Interviewer: The target is an HK97 gp10 family phage protein from Glycomycetaceae: MPRYTVKVANTHLLKRKLKELPDDMLVGLTVAVRAAAKQLKADARKRAPVRSGDLRRSIRYRMDRDGLGAQVYVDEFYGRFIEYGTKSMEKQPFLRPAAALERARFRNRVSDEVRKALGLD

The starting design is an 80-residue minibinder: EEEEEEKKRKRRKKRKKLFEKFEAKLDQIWKAFEKKKKKADDDDDDDDDYFNDYMNEFEQAFLQFLPEYKKLLKEEEEEQ

Computed backbone of the complex, before any changes:
Amino acid sequence: MPRYTVKVANTHLLKRKLKELPDDMLVGLTVAVRAAAKQLKADARKRAPVRSGDLRRSIRYRMDRDGLGAQVYVDEFYGRFIEYGTKSMEKQPFLRPAAALERARFRNRVSDEVRKALGLD
Amino acid sequence: EEEEEEKKRKRRKKRKKLFEKFEAKLDQIWKAFEKKKKKADDDDDDDDDYFNDYMNEFEQAFLQFLPEYKKLLKEEEEEQ
């Protein structure tokens, strides 16, 4: 069964044009993606049900090799059942709400890194 | 010395104008996404489809920004 996973960013076109990215823009995007992944992981861990310490500890992130994307995932097999619920168990979302919060913030992270790369503080 | 400071000021002004154009485009894309998500109402639990559309537009805006930035960098090199 595949791990329950959320992608931090969809950067397929940028990944195909990796060699055309100026170095300062590549660095800035990687910083933004990593910050987003770390915060999404932290937010998801905060929301995970308290009695499931194993679930909380199983929430991790991993950067894509090119630095232009990341995944936040859950190693515990039951993470999907807790998120969506079952016939006998009411849902307790933790990863989707964290993803929604980060989606609202992501553009600001990128904008800030572009501002820095341009020397605009 | 004064000529060099004027070049720096002019360079920063062009960079700021480019950044403001990029940021305005991102704000426009985000506002459109928020409006579209509100119309989908609370019963739609597949937020990934709306976010993927948003990320596609974001990526396109960034790809439109890059050629303008590269052109600006080339102009700055020619002023040296």

Where do they meet?

Designer: Two binder helices cover a largely hydrophobic site. Helix 1 follows the target from R103 to L120, while helix 2 also reaches its A9 to L29 region. All structures and outcomes here are computed, not measured.

Interviewer: Does the Y69W variant lose affinity?

Designer: Yes, it is predicted to. In helix 2, Y69 hydrogen-bonds to target D24 and touches P22, M25 and L118. Tryptophan keeps M25 and L118 and reaches A117, but leaves P22 and D24, suggesting the larger ring fits poorly.

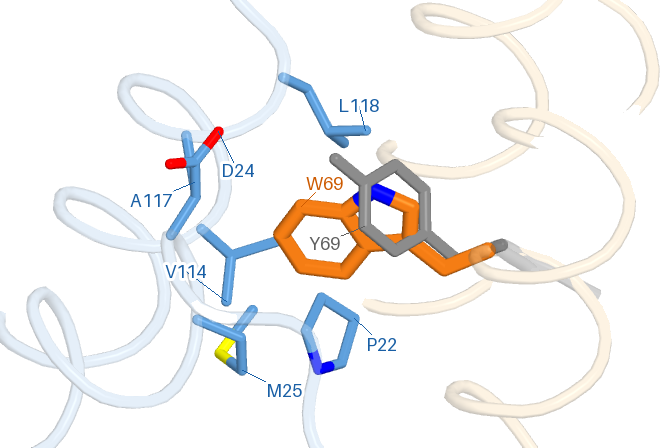
Y69W near target D24, M25 and L118, with the old side chain gray, the new one orange and target residues blue. Dashes in these pictures mark polar contacts in a single prediction; the text goes by what most predictions agree on, which may be fewer bonds.

Interviewer: Is F19L+F51T+Y69H stronger or weaker than the parent, our best design so far?

Designer: Neither, it is modelled about on par. In helix 1, L19 lets go of target S111 and L118. In helix 2, T51 still meets target R103, and H69 retains only M25. New contacts elsewhere may compensate.

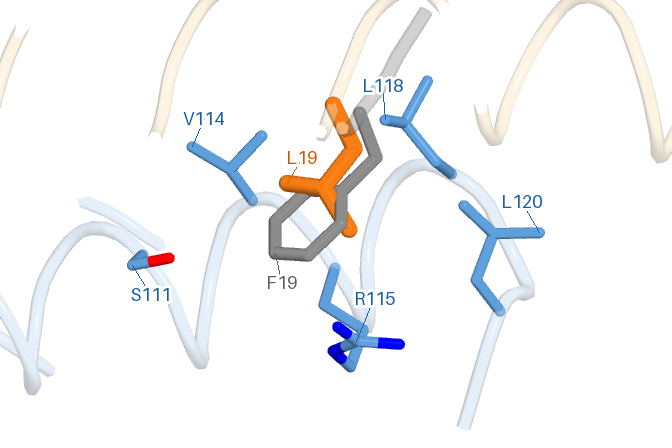
F19L beside target V114, R115 and L120.

Interviewer: Will the target be bound less tightly after D48H?

Designer: Yes, less tightly, by prediction. D48 in helix 2 forms a salt bridge with target R103, whereas histidine only grazes Y84. Losing the negative charge may contribute, though the previous variant tolerates losing that bridge.

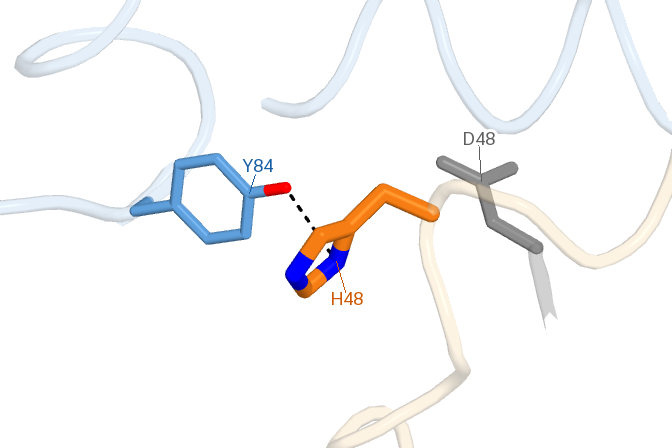
D48H near target Y84, with the old binder overlaid on the new pose.

Interviewer: What happens to affinity with F51Y?

Designer: Predicted affinity rises, and this becomes the parent. Both rings rest against target R103, and binder F58 now also touches target R107. Tyrosine may suit a polar arginine neighbour better, although no new hydrogen bond appears.

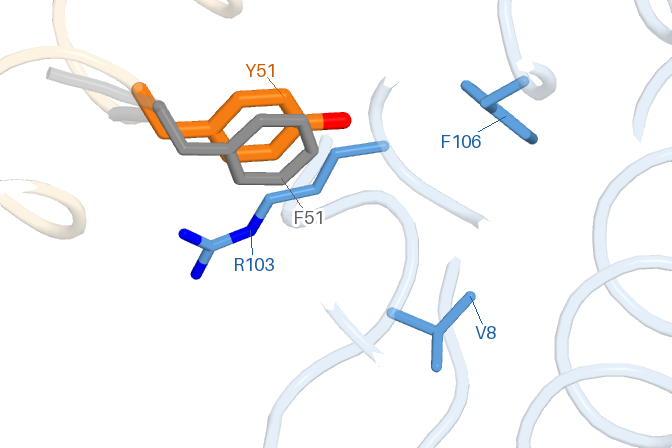
F51Y with target V8, R103 and F106.

Interviewer: Does L26Y cost affinity?

Designer: Yes, computed affinity drops. L26 in helix 1 only brushes target R107, while tyrosine lies against V110. The contacts don't explain the decline.

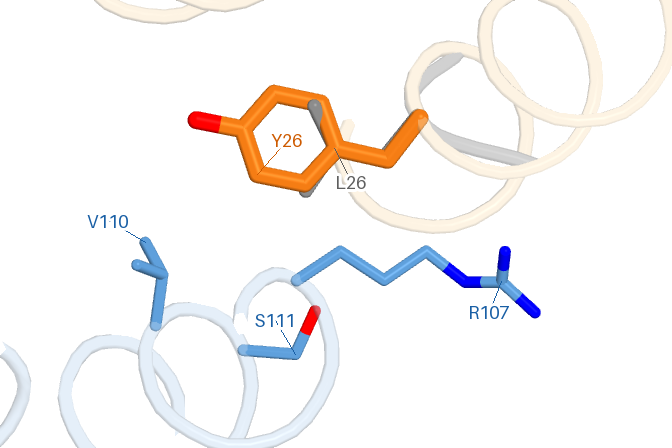
L26Y with target R107, V110 and S111.

Interviewer: Is F22Y a stronger or weaker binder?

Designer: It is predicted to match the parent, which stays. Either ring on helix 1 contacts target V114, so the hydroxyl seems tolerated without adding anything.

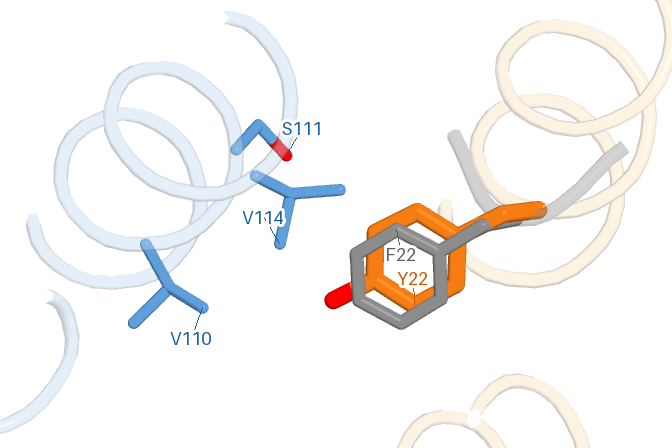
F22Y with target V110, S111 and V114.

Interviewer: Will binding be less tight after L26R+F58L+E59R?

Designer: Yes, far less tight in the prediction. R26 hydrogen-bonds to target N108 and S111 but brings positive charge near R107. In helix 2, L58 loses target F106 and V110. R59 trades glutamate's hydrogen bonds to the target's H12, L13 and L14 backbone for bonds to A9 and N10. Any of these could contribute.

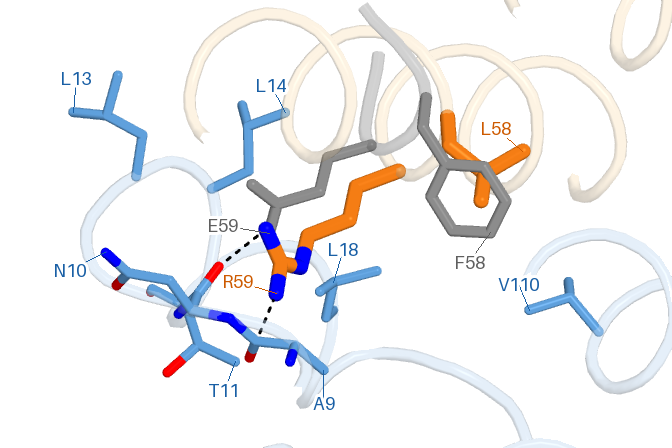
E59R and F58L with target A9, N10, T11, L13, L14 and V110.

Interviewer: What does L63A do to affinity?

Designer: Modelled affinity falls. L63 in helix 2 lies against target L14 and K17, while alanine hardly reaches K17. It is probably too short to cover this patch.

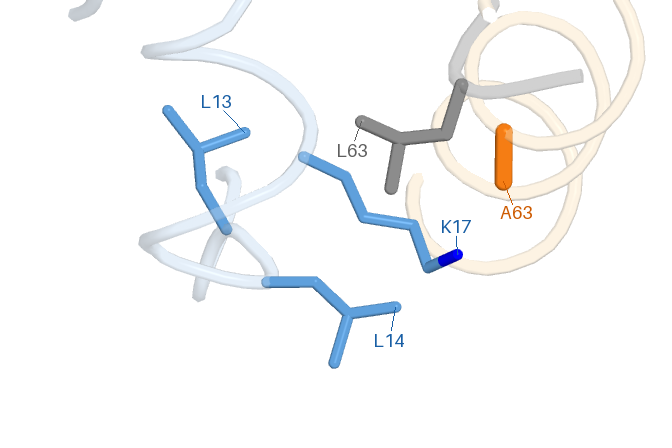
L63A with target L13, L14 and K17.

Interviewer: Does R12F+F22W+E59V lose affinity?

Designer: Yes, a loss is predicted. F12 in helix 1 still touches target L120 but lacks arginine's hydrogen bond to the G119 backbone. W22 spreads onto target V110 and S111. V59 touches target T11, L14 and L18 but cannot make glutamate's backbone bonds. The lost polar contacts are plausible causes, though none is isolated.

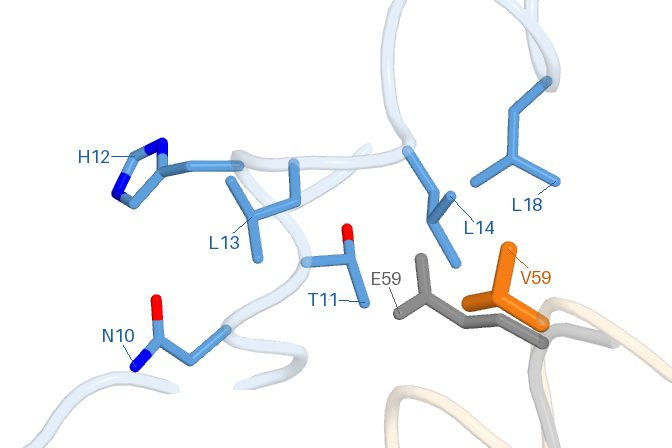
E59V with target T11, H12, L13, L14 and L18.

Interviewer: Is F58L alone stronger or weaker than the parent?

Designer: Weaker, as computed. Phenylalanine spans target F106, R107 and V110, while leucine keeps only F106. Binder E59 also loses its bonds to target H12 and L13, so the cost may be partly indirect.

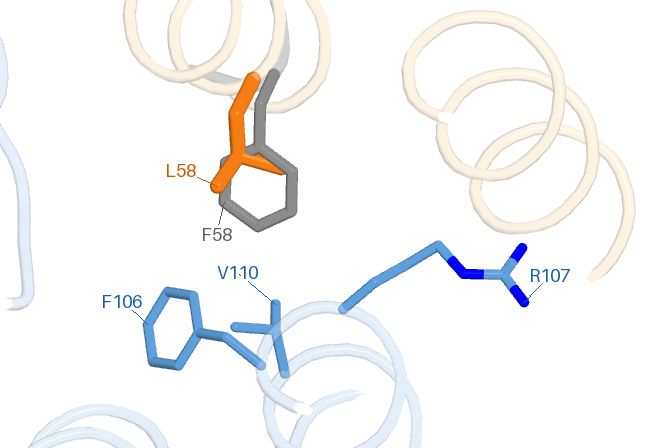
F58L with target F106, R107 and V110.

Interviewer: Will D27S loosen binding?

Designer: No, predicted binding is equally tight, and the parent stays. D27 in helix 1 only skims target R107 and serine makes no lasting contact, so little seems at stake.

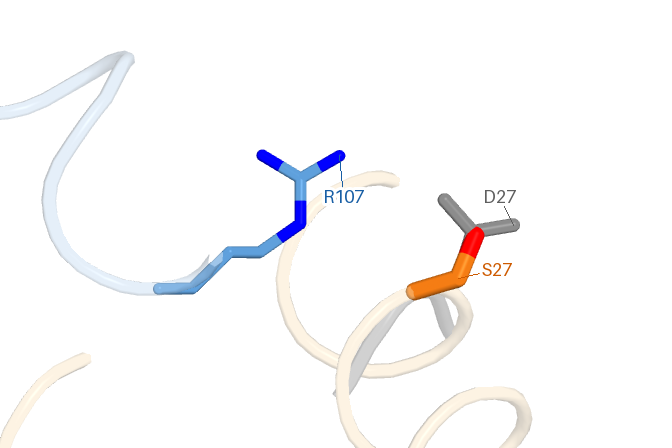
D27S near target R107.

Interviewer: What happens to affinity with D27P?

Designer: It is expected to fall. The backbone at 27 gains a hydrogen bond to target R107, but binder W30 leaves R107 and D48 loses its salt bridge. Since serine is tolerated, proline probably disturbs the helix.

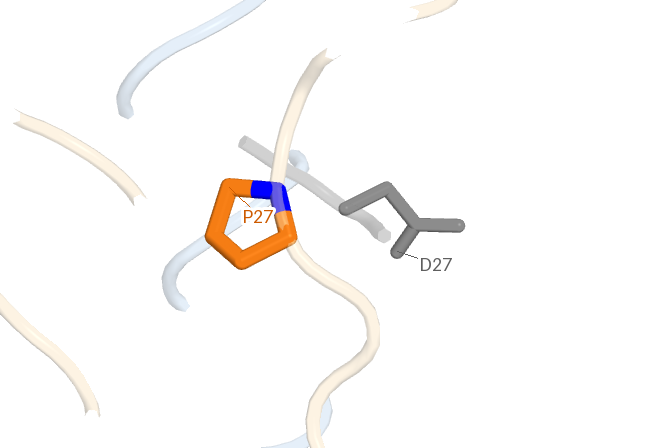
D27P, with the old binder overlaid on the new pose.

Interviewer: Does F19L+I29L+D42G lose affinity?

Designer: No, it gains predicted affinity and becomes the parent. L19 gives up target S111 but keeps V114, R115, L118 and L120. Binder F22 reaches target V110, and E23 regains a salt bridge to R115 that was lost with F51Y. Binder positions 29, in helix 1, and 42, in a loop, make no stable target contact before or after. No single mutation can take the credit.

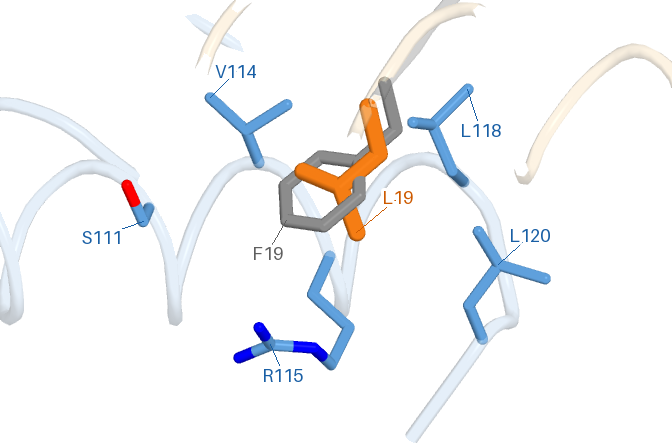
F19L with target S111, V114, R115, L118 and L120.

Interviewer: Is W30F stronger or weaker?

Designer: Neither, by prediction, so W30 stays. On helix 1, phenylalanine loses target R103 but holds A104 and R107, suggesting a smaller ring suffices.

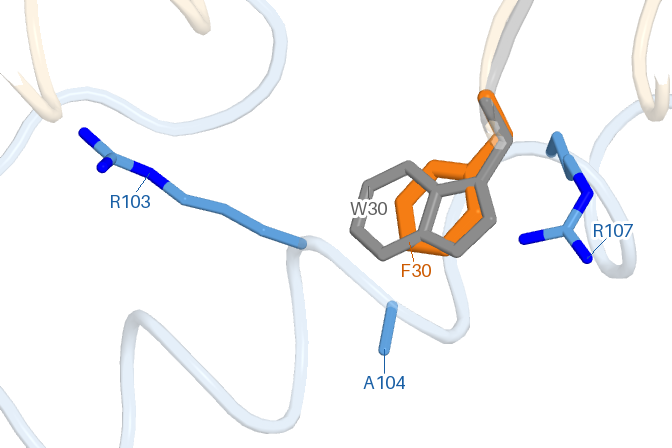
W30F with target R103, A104 and R107.

Interviewer: Will the target be held less tightly after L73K?

Designer: No, just as tightly in the model, so L73 stays. This helix 2 leucine has no persistent target contact, and lysine merely brushes D24 and A117, apparently too peripheral to matter.

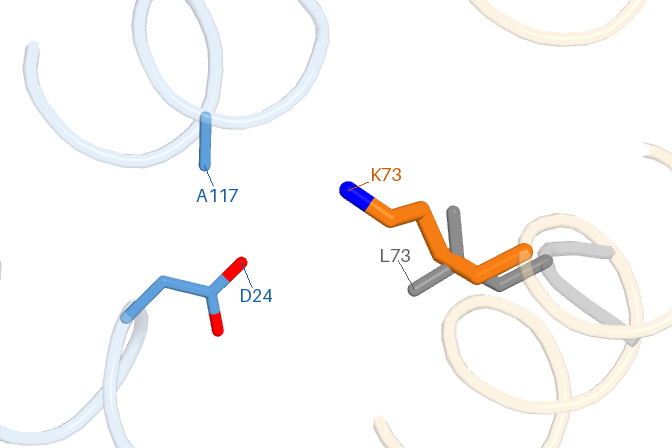
L73K near target D24 and A117.

Interviewer: What happens when F58L enters the current parent?

Designer: Predicted affinity holds steady, and F58 stays. Leucine leaves target F106 and V110 and scarcely touches R107. The contacts don't explain why this is now tolerated, but the mutation's effect seems to depend on the parent.

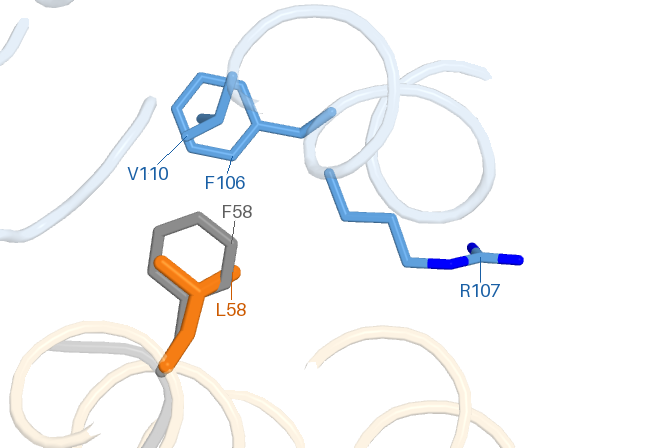
F58L in the current parent, with target F106, R107 and V110.

Interviewer: Which design is best overall?

Designer: F19L+I29L+D42G+F51Y, predicted to bind better than the start, with a confidently modelled interface: EEEEEEKKRKRRKKRKKLLEKFEAKLDQLWKAFEKKKKKADGDDDDDDDYYNDYMNEFEQAFLQFLPEYKKLLKEEEEEQ

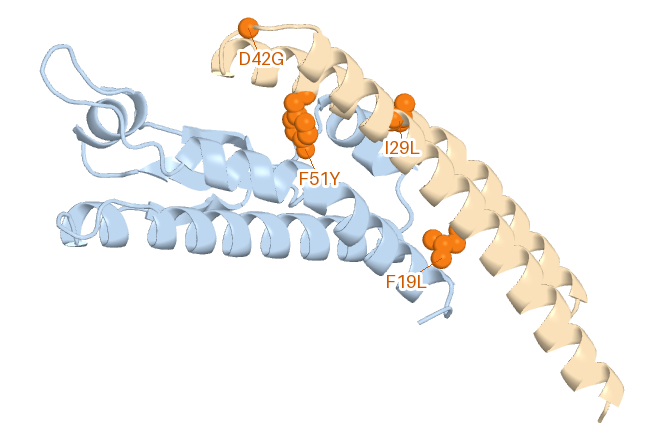
The final complex, with the target pale blue, the binder pale orange and changed side chains as orange spheres.

Interviewer: What does this target want from a binder?

Designer: The predictions favor hydrophobic coverage with polar anchors around it. On helix 1, leucine at 19 and aromatics at 22 and 30 cover the target from R103 to L120. On helix 2, F58, F62, L63, F65 and L66 form the hydrophobic face, with tyrosines favored at 51, against target R103, and 69, against D24.

The best design also keeps acidic D48 facing target R103, E23 facing R115, and E59 and R12 bonded to target backbone, though the last two are only changed in combinations. The predictions argue against tyrosine at 26, proline at 27, histidine at 48, alanine at 63 and tryptophan at 69, and give no reason to shrink F58.